# Antibody variants against the pyocin activator protein PrtN

Target, PrtN from Pseudomonadota: MSTPPDPTLAAALERELFARFGPLLGGDDLWGALGYPSMEAFRQALARNQLPVPVFPLPHRRGKFALVKDVAQWLAACRATATRPTPYSCLP

Starting antibody Fv: VH: EVQLVQSGAEVKKPGESLKISCKGSGYDFTSSSIGWVRQMPGKGLEWMGMIQPGNSFTRYSPSFQGQVTISADKSITTAYLQWSSLKASDTAMYYCAREGFFGPFGIMAPWGQGTLVTVSS VL: DIVMTQTPLSSPVTLGQPASISCRSSQSLLEALGQTLLSWLQQRPGQPPRLLIYKVSNRASGVPDRFSGSGAGTDFTLKISRVEAEDVGVYYCMQQSLSPSTFGGGTKVEIK

Predicted structure:
């Protein structure tokens, strides 16, 4: 989705996410923030390379993570698309 | 069943150190945060801070910043609350609770059974 | 920090009658994603807190339907439609919408 995000919303989302999670989002809050209904739906999207933000492992840590900044920017882009009457989802 | 089991009651003197524990079971320990809550005798609940065991990120309430250390050991699915030097005013019940924000719920559940810390001369 | 103010401080209630507990926040709990992370907890005597309601109005698993939550913005309410003996305890509202999480001062429900 190429709709430019509202910079004010993206910054507000990043600040709120960072306050709760720091720089990285993982676990159940990761797939929940991306709007997936379950871990299984998230795993299916991951396997098909269809996740809307980069998701990566860390050395010596279990599971996958995303940068809070990337999630915030993606969420802001989704909101911008939704406030314009368009039939399309911002999911990839 | 998701459970948080806390270490037993402690009786300490001012100036002593203490580390209390909260062991999680029945879920992926690294998938959720653990929060710590203080309840002074006869008083209400105070959020102290939290840890994300998956990446060791911690956040403290400003009232508790610098007064306690929150940590976790994910290999034994255990979170910790630690004082380097206890004060009599640290006498309280301390609870841990699992926190989530975006998954199916934004909640604090379940809660541990509590650890009573008594600090007196 | 968001200050959470609960009223009343104490609510003696005749068994079988309703109880209503108010919680007011010092600022809106509607966060940037459009969520309101307002919860209600029950603490029975000698027990840890127990989640009753999350996200304003959703009952936690195993919570009887006589408990209901409502509200928006800064004003929130927990209702118990018919108080039972097991409902004695202290009830807290809690917000997780803005860091740090904060609790209301508590409301003691007791049978008179």
């Amino acid at each position: 989705m190429s709709t430019p995000p509202d910079p004010t919303l993206a910054a507000a989302l990043e600040r709120e996410l960072f306050a709760r999670f720091g720089p990285l989002l993982g676990g159940d809050d990761l797939w929940g923030a991306l709007g997936y209904p379950s871990m299984e739906a998230f795993r299916q999207a991951l396997a098909r390379n269809q996740l809307p933000v980069p998701v990566f492992p860390l050395p010596h840590r279990r599971g996958k993570f995303a940068l809070v900044k990337d999630v915030a920017q993606w969420l802001a882009a989704c909101r911008a698309t939704a406030t314009r009457p368009t039939p399309y989802s911002c999911l990839p | 069943e998701v459970q948080l089991v806390q270490s037993g009651a402690e009786v300490k003197k001012p100036g002593e150190s203490l580390k209390i524990s909260c062991k999680g079971s029945g879920y992926d320990f690294t998938s959720s945060s653990i929060g710590w809550v203080r309840q002074m005798p006869g008083k209400g609940l105070e959020w102290m801070g939290m840890i994300q065991p998956g990446n060791s990120f911690t956040r403290y309430s400003p009232s508790f910043q610098g007064q306690v250390t929150i940590s976790a050991d994910k290999s034994i699915t255990t979170a910790y609350l630690q004082w380097s030097s206890l004060k009599a005013s640290d006498t309280a019940m301390y609870y841990c609770a699992r926190e989530g924000f975006f998954g199916p719920f934004g909640i604090m559940a379940p809660w541990g059974q509590g650890t009573l810390v008594t600090v007196s001369s | 920090d968001i200050v959470m103010t609960q009223t009343p401080l104490s609510s003696p209630v005749t068994l079988g009658q309703p109880a209503s507990i108010s919680c007011r926040s010092s600022q809106s709990l509607l966060e940037a994603l459009g969520q309101t992370l307002l919860s209600w907890l029950q603490q029975r005597p000698g027990q840890p807190p127990r989640l009753l309601i999350y996200k304003v109005s959703n009952r936690a698993s195993g919570v009887p339907d006589r408990f209901s939550g409502s509200g928006a913005g800064t004003d929130f309410t927990l209702k118990i439609s018919r108080v039972e003996a097991e409902d004695v305890g202290v009830y807290y509202c809690m917000q997780q919408s803005l860091s740090p999480s904060t609790f209301g001062g508590g409301t003691k429900v007791e049978i008179k």

The site combines hydrophobic patches with charged side chains. Heavy-chain CDR2 meets target Ala19, Phe21 and Gly22, while heavy-chain CDR3 lies against the helices carrying Leu17 to Phe21 and Asp28 to Ala33. Heavy-chain CDR1 hydrogen-bonds to target Asp28, and the light chain reaches target Leu13, Glu16, Arg20 and Leu75.

Numbering is sequential along each chain, and numbered residues without a chain label belong to the target. Every effect comes from comparing modelled interfaces, so structures and outcomes alike are computed, not measured. The starting design is the current lead at the outset.

## Light-chain S99V

Problem: Light-chain Ser99, in CDR3, only grazes target Ala19. Is predicted binding diminished in the S99V variant?

Solution: No; it is enhanced, and S99V is carried forward. Valine packs against target Ala19 and Arg20, and light-chain Glu31 gains a salt bridge to Arg20. The branched hydrocarbon probably covers this helix surface better than a small hydroxyl group.

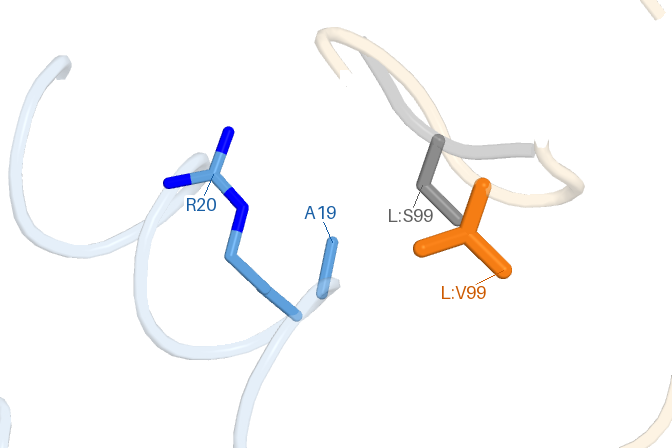
Light-chain S99V beside target Ala19 and Arg20, with the old side chain gray, the new one orange and target residues blue. Throughout, dashed lines are the polar contacts of just the one model drawn; the discussion ignores those that don't recur across predictions.

## Heavy-chain G54K

Problem: Heavy-chain Gly54, in CDR2, lightly contacts target Arg61, Arg62 and Phe65. Should G54K be considered a gain-of-binding variant?

Solution: No, it is predicted to lose binding. Lysine rests against target Gly26, Gly63 and Phe65 and hydrogen-bonds to the Arg62 backbone, but heavy-chain Ser32 loses its bond to target Asp28. A long cation may fit poorly beside this positively charged loop.

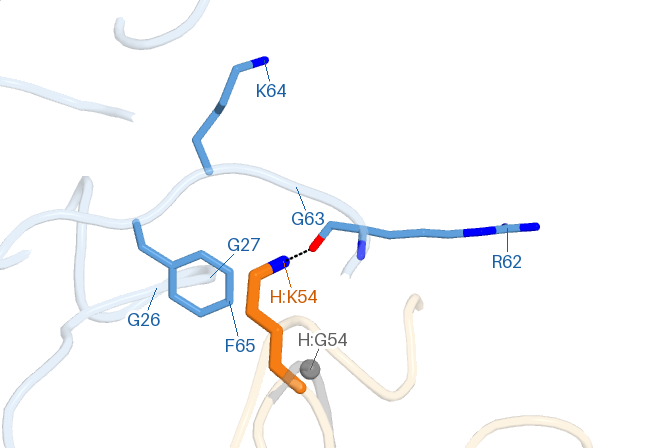
Heavy-chain G54K near target Gly26, Arg62, Gly63 and Phe65.

## Heavy-chain T30A + F105A

Problem: Heavy-chain Thr30, in CDR1, has no stable target contact, while heavy-chain Phe105, in CDR3, leans on target Asp28. Would T30A + F105A strengthen the binder's grip?

Solution: Yes, it strengthens predicted binding, and both mutations are kept. Heavy-chain Ala30 brushes target Arg62, heavy-chain Ala105 makes no steady contact, and heavy-chain Ser31 loses a hydrogen bond to target Asp28. Removing a bulky ring from beside a carboxylate may help, but neither mutation is tested alone.

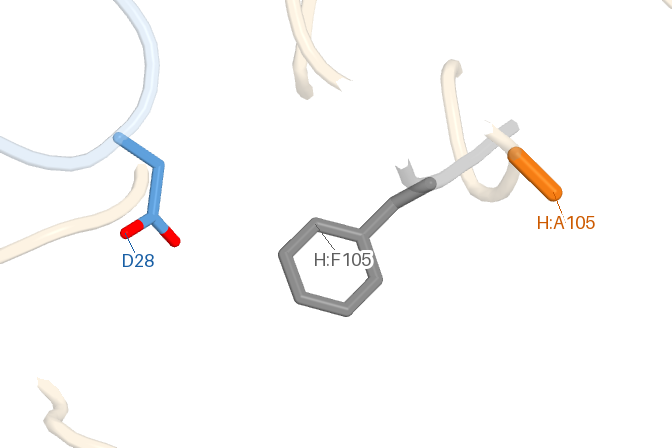
Heavy-chain F105A beside target Asp28.

## Heavy-chain G54R + F101I

Problem: Heavy-chain Gly54 skirts the target's Arg61 to Phe65 loop. Heavy-chain Phe101, in CDR3, packs against Arg20, Phe21 and Asp29, with a backbone hydrogen bond to Asp29. True or false: with G54R + F101I, the binder no longer binds as well as the current lead.

Solution: True, it is predicted to bind less well. Arginine contacts target Gly26 and Phe65 and bonds to the Arg62 backbone. Isoleucine loses only the Asp29 packing, while heavy-chain Phe102 slips off Phe21. Despite contacts gained elsewhere, the result echoes G54K, suggesting that a large cation suits this loop poorly, though F101I may contribute.

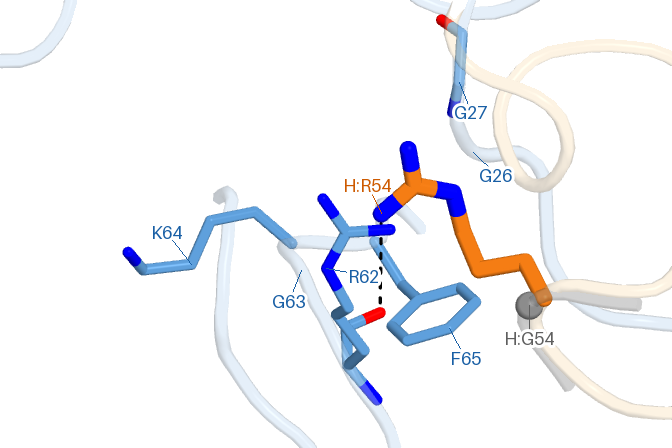
Heavy-chain G54R near target Gly26, Arg62 and Phe65.

## Heavy-chain S32H

Problem: Heavy-chain Ser32, in CDR1, hydrogen-bonds to target Asp28. Is predicted binding diminished in the S32H variant?

Solution: Yes, it is diminished. Histidine also bonds to target Asp28 and adds packing against it, so the contacts do not explain the loss. The ring may crowd a spot sized for serine.

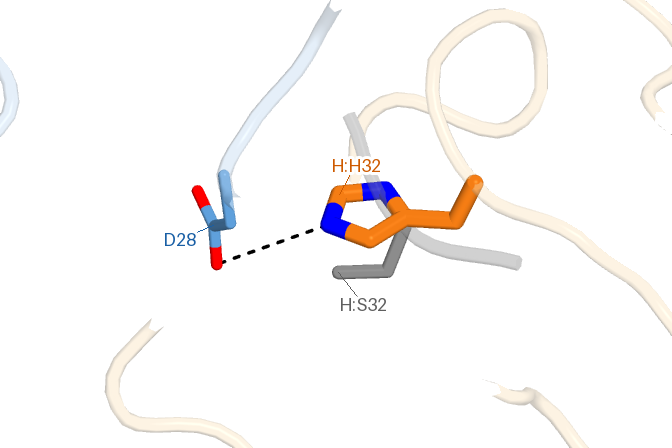
Heavy-chain S32H beside target Asp28.

## Heavy-chain Q52V + G100K

Problem: Heavy-chain Gln52, in CDR2, packs against target Phe21 and hydrogen-bonds to its backbone. Heavy-chain Gly100, in CDR3, just reaches Asp29. Should Q52V + G100K count as a gain-of-binding variant?

Solution: No, the predicted effect is neutral, and the current lead stays. Valine loses hold of target Phe21, while lysine packs and forms a salt bridge with target Asp28, which also regains its bond to heavy-chain Ser31. The gains and losses may cancel.

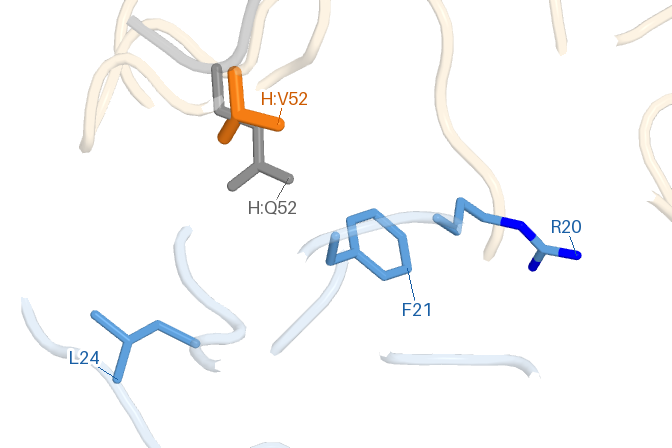
Heavy-chain Q52V near target Arg20, Phe21 and Leu24.

## Heavy-chain F57M + R59G

Problem: In CDR2, heavy-chain Phe57 covers target Phe21 and Gly22, and heavy-chain Arg59 lies along Ala19 and Arg20, hydrogen-bonding to their backbone. Would F57M + R59G strengthen the grip?

Solution: No, it weakens the modelled grip. Methionine only skims the target, glycine makes no lasting contact, and light-chain CDR1 loses interactions with Leu13, Glu16 and Arg20. New packing elsewhere apparently cannot replace the aromatic cover and backbone bonds.

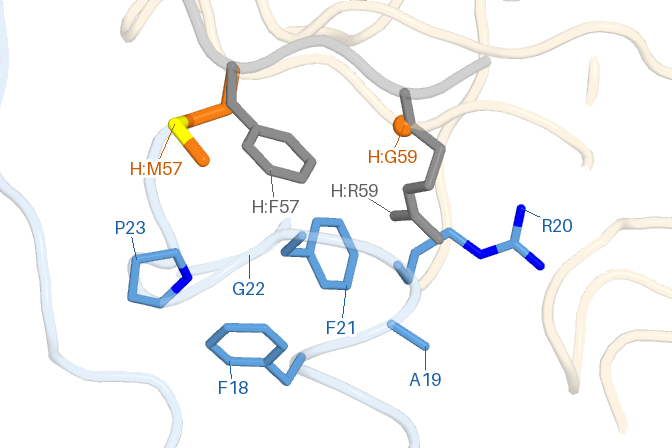
Heavy-chain F57M + R59G along target Phe18 to Pro23.

## Heavy-chain F102Y

Problem: Heavy-chain Phe102, in CDR3, nestles among target Leu17, Phe21, Asp29, Gly32 and Ala33, its backbone bonded to Asp29. True or false: with F102Y, the binder no longer matches the current lead.

Solution: False; it is predicted to bind about as well, though it is not adopted. Tyrosine keeps these contacts and adds a hydrogen bond to target Arg20. That bond may merely repay the cost of taking the hydroxyl out of water.

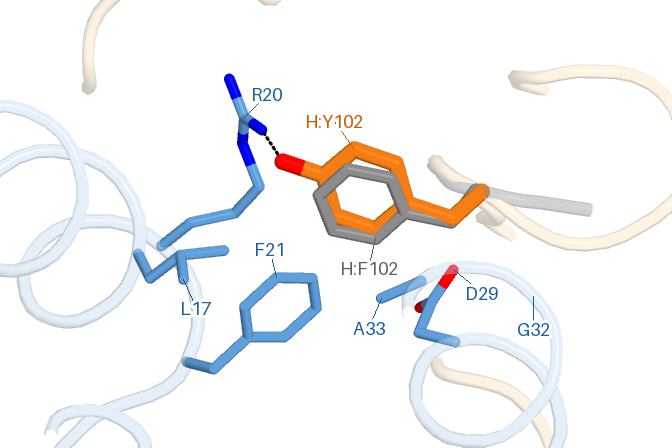
Heavy-chain F102Y among target Leu17, Arg20, Phe21 and Asp29.

## Heavy-chain Q52N + light-chain L33S

Problem: Heavy-chain Gln52 holds target Phe21, and light-chain Leu33, in CDR1, packs against Leu13 and Leu75. Is predicted binding diminished in the Q52N + L33S variant?

Solution: Yes, diminished. Asparagine has no stable contact, serine merely grazes target Leu13 and Glu16, and light-chain Val99 leaves Ala19. The shorter amide probably lacks reach, and serine cannot replace leucine's hydrophobic surface, but their separate costs are unknown.

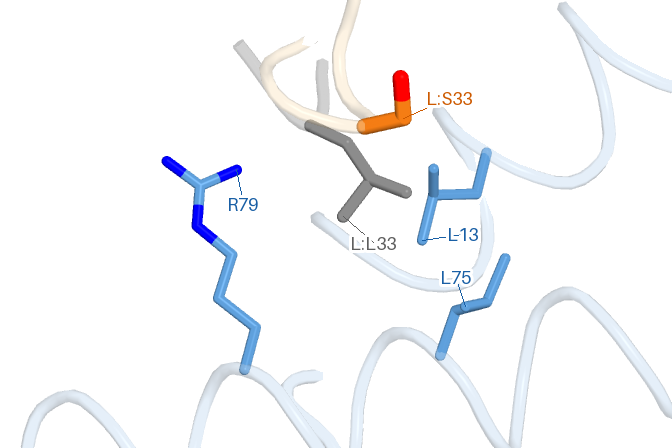
Light-chain L33S near target Leu13, Leu75 and Arg79.

## Light-chain E31N + S101N

Problem: Light-chain Glu31, in CDR1, forms a salt bridge with target Arg20 but sits near the like-charged Glu16. Light-chain Ser101, in CDR3, has no consistent contact. Should E31N + S101N be considered a gain-of-binding variant?

Solution: Yes, it gains predicted binding and becomes the current lead. Light-chain Asn31 lightly touches target Glu16, while Arg20 gains a hydrogen bond from light-chain Asn101 and packing from light-chain Val99. Together, the mutations plausibly relieve repulsion while giving Arg20 a replacement partner.

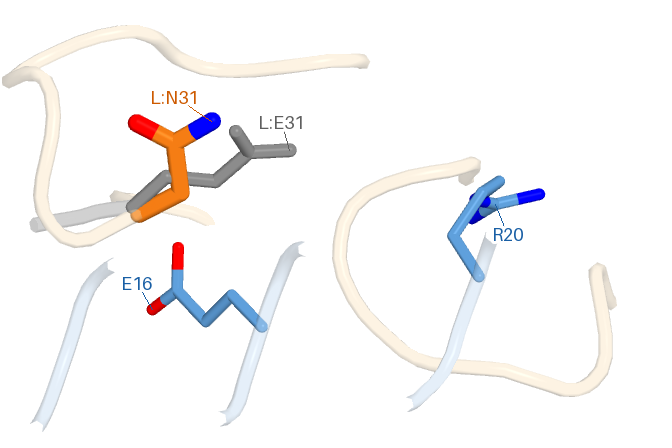
Light-chain E31N near target Glu16 and Arg20.

## Light-chain Q96R

Problem: Light-chain Gln96, in CDR3, hydrogen-bonds through its backbone to target Arg20. Would Q96R strengthen the grip?

Solution: Yes, it strengthens computed binding and is retained. Arginine keeps the same backbone bond, while heavy-chain Met50 gains packing against target Arg20 and Phe21, and heavy-chain Phe101 against Asp29. The benefit seems indirect, perhaps from neighbouring loops settling more closely.

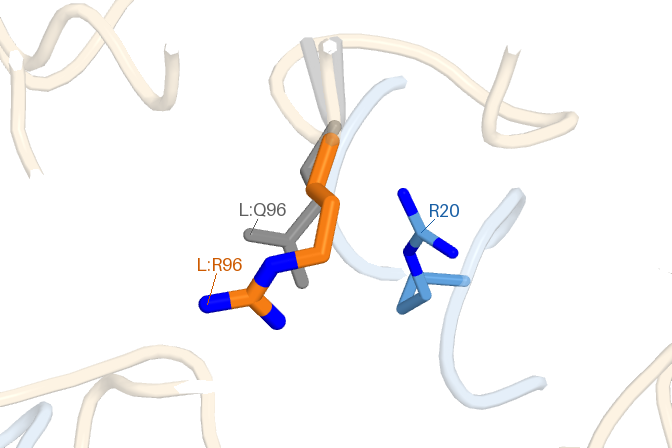
Light-chain Q96R beside target Arg20.

## Heavy-chain G100A

Problem: Heavy-chain Gly100 makes glancing contact with target Asp29. True or false: with G100A, the binder no longer binds as well as the current lead.

Solution: True, it is expected to bind less well. Alanine gains no contact, heavy-chain Met50 loses its packing against target Arg20 and Phe21, and heavy-chain Phe101 loses its packing against Asp29. A methyl group may disturb the loop without the compensating salt bridge that lysine offers here.

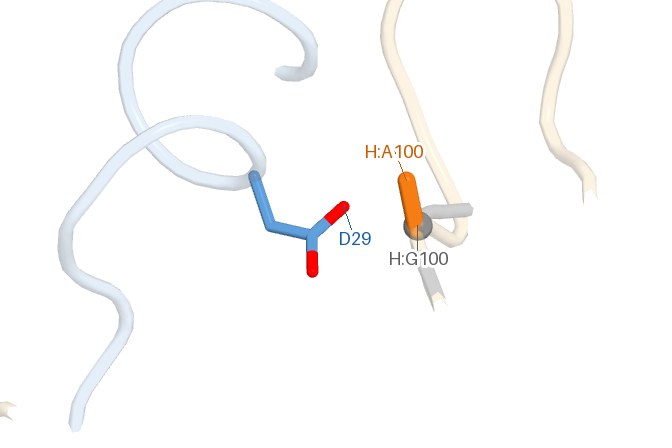
Heavy-chain G100A beside target Asp29.

## Heavy-chain D28R

Problem: Heavy-chain Asp28, in CDR1, just reaches target Arg43. Is predicted binding diminished in the D28R variant?

Solution: No, it is essentially unchanged, and the current lead stands. The new arginine sits near target Arg43, and heavy-chain Lys74 near Arg61. Water may screen these like charges at the edge of the interface.

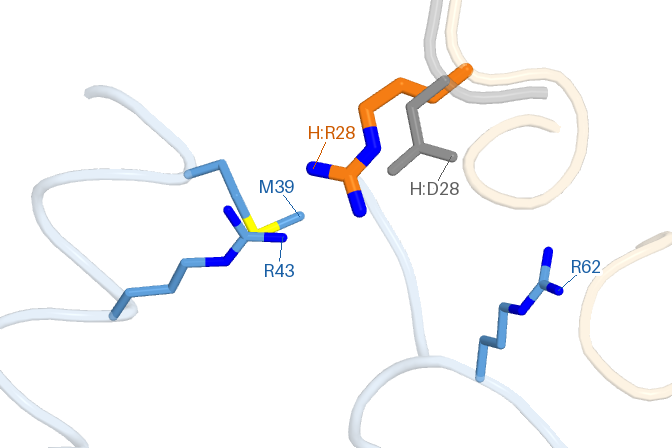
Heavy-chain D28R near target Met39, Arg43 and Arg62.

## Heavy-chain N55D + light-chain A32M

Problem: Heavy-chain Asn55, in CDR2, rests on target Phe65. Light-chain Ala32, in CDR1, fits against Ala12 and Leu13, its backbone bonded to Glu16. Is N55D + A32M a gain-of-binding variant?

Solution: No, the predicted loss is large. Aspartate only brushes target Leu24, Arg61 and Phe65. Methionine keeps the backbone bond but trades Leu13 packing for Glu16, and heavy-chain Met50 and heavy-chain Phe101 lose packing too. Extra bulk against the helix may displace the binder, and a charge may suit Phe65 poorly; either could dominate.

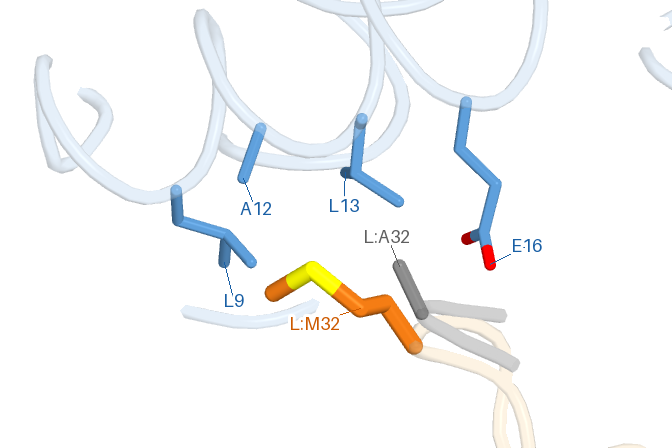
Light-chain A32M beside target Leu9, Ala12, Leu13 and Glu16.

## Heavy-chain F101L + light-chain L98F

Problem: Heavy-chain Phe101 contacts target Arg20, Phe21 and Asp29, while light-chain Leu98, in CDR3, lies against Glu16. Would F101L + L98F strengthen the grip?

Solution: No, predicted binding stays roughly where it was, and neither is kept. The new leucine loses only the Asp29 packing, and the new phenylalanine still meets Glu16. Heavy-chain Glu99 gains a salt bridge to target Arg20 as heavy-chain Phe102 leaves Phe21. These hydrophobic swaps seem tolerable, at least together.

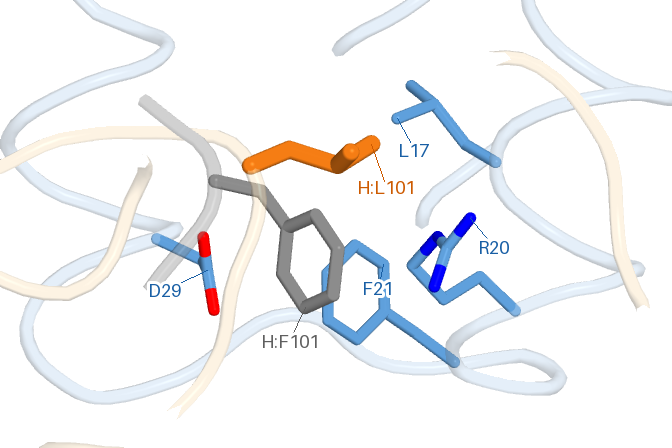
Heavy-chain F101L among target Leu17, Arg20, Phe21 and Asp29.

## Heavy-chain D28F

Problem: Heavy-chain Asp28 has only a faint contact with target Arg43. True or false: with D28F, the binder falls short of the current lead.

Solution: True, it is predicted to bind less well. Phenylalanine finds no stable partner, so contacts explain little. Since aspartate and arginine fare alike, this position may prefer a polar side chain.

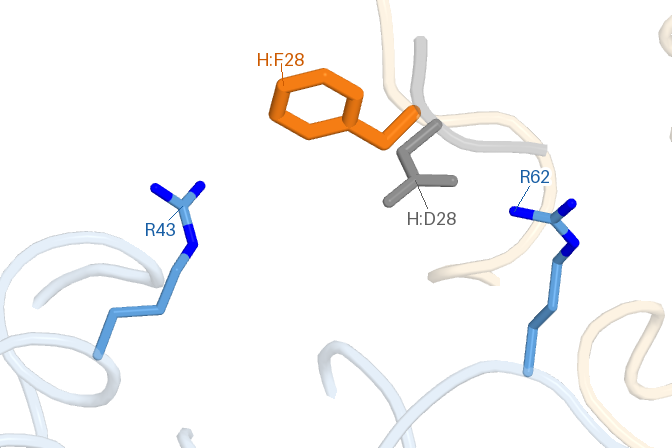
Heavy-chain D28F near target Arg43 and Arg62.

## Heavy-chain P104I

Problem: Heavy-chain Pro104, in CDR3, packs against target Trp31. Is predicted binding diminished in the P104I variant?

Solution: Yes, diminished. Isoleucine leaves Trp31 and scarcely reaches target Asp28. Heavy-chain Gly103 gains a backbone bond to Asp29, but heavy-chain Met50 and heavy-chain Phe101 lose packing. Proline probably both shapes the loop and fits the tryptophan ring.

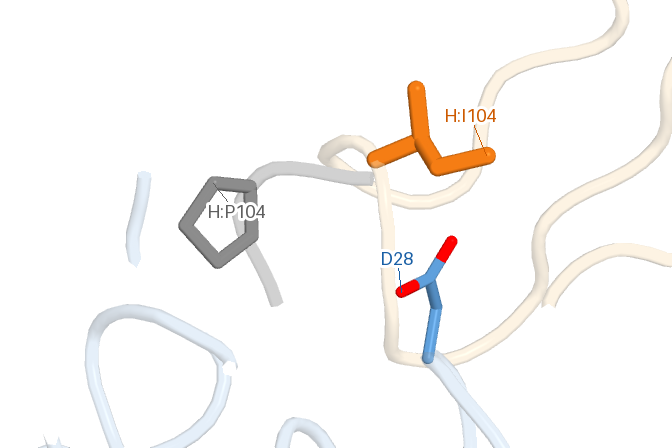
Heavy-chain P104I near target Asp28, with the old binder laid onto the new pose.

## Heavy-chain F102M

Problem: Heavy-chain Phe102 sits among target Leu17, Phe21, Asp29, Gly32 and Ala33. Should F102M be considered a gain-of-binding variant?

Solution: No, it is predicted to be neutral and is not adopted. Methionine loses target Leu17 but keeps the other contacts, and heavy-chain Pro104 gains packing against Pro37. A flexible hydrophobic chain can apparently stand in for the ring.

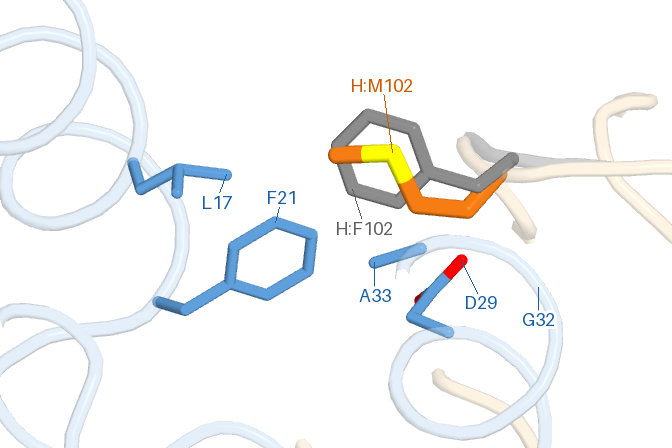
Heavy-chain F102M among target Leu17, Phe21, Asp29, Gly32 and Ala33.

## What PrtN wants from a binder

The best design carries heavy-chain T30A + F105A and light-chain E31N + Q96R + S99V + S101N. It is predicted to bind far better than the start, and its interface is modelled with confidence.

Final sequence: VH: EVQLVQSGAEVKKPGESLKISCKGSGYDFASSSIGWVRQMPGKGLEWMGMIQPGNSFTRYSPSFQGQVTISADKSITTAYLQWSSLKASDTAMYYCAREGFFGPAGIMAPWGQGTLVTVSS VL: DIVMTQTPLSSPVTLGQPASISCRSSQSLLNALGQTLLSWLQQRPGQPPRLLIYKVSNRASGVPDRFSGSGAGTDFTLKISRVEAEDVGVYYCMQRSLVPNTFGGGTKVEIK

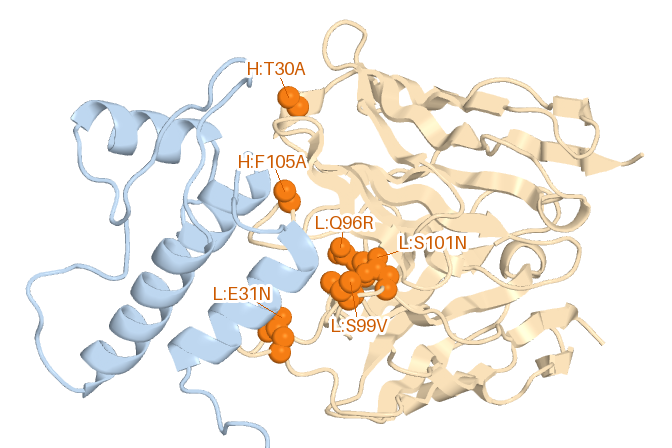
The final complex, with the target pale blue, the binder pale orange and side chains that differ from the start as orange spheres.

The predictions favor hydrophobic cover around target Arg20, Phe21 and Asp29, supplied by heavy-chain positions 101 and 102; the latter accepts phenylalanine, tyrosine or methionine. Heavy-chain Pro104 packs against target Trp31, joined in the final model by heavy-chain Ala105. In heavy-chain CDR2, the glutamine at 52, phenylalanine at 57 and arginine at 59 hold the stretch around target Phe21, although the evidence for them comes from paired mutations.

On the light chain, the predictions favor valine at 99 and arginine at 96 near target Arg20, along with the asparagine pair at 31 and 101. A small side chain at 32 and leucine at 33 appear to suit the target's Leu13 patch.

They disfavor long cations at heavy-chain 54, histidine at heavy-chain 32, alanine at heavy-chain 100, phenylalanine at heavy-chain 28 and isoleucine at heavy-chain 104. Added contacts alone are a poor guide: the favored designs improve the fit around target Arg20 while preserving the packing on either side.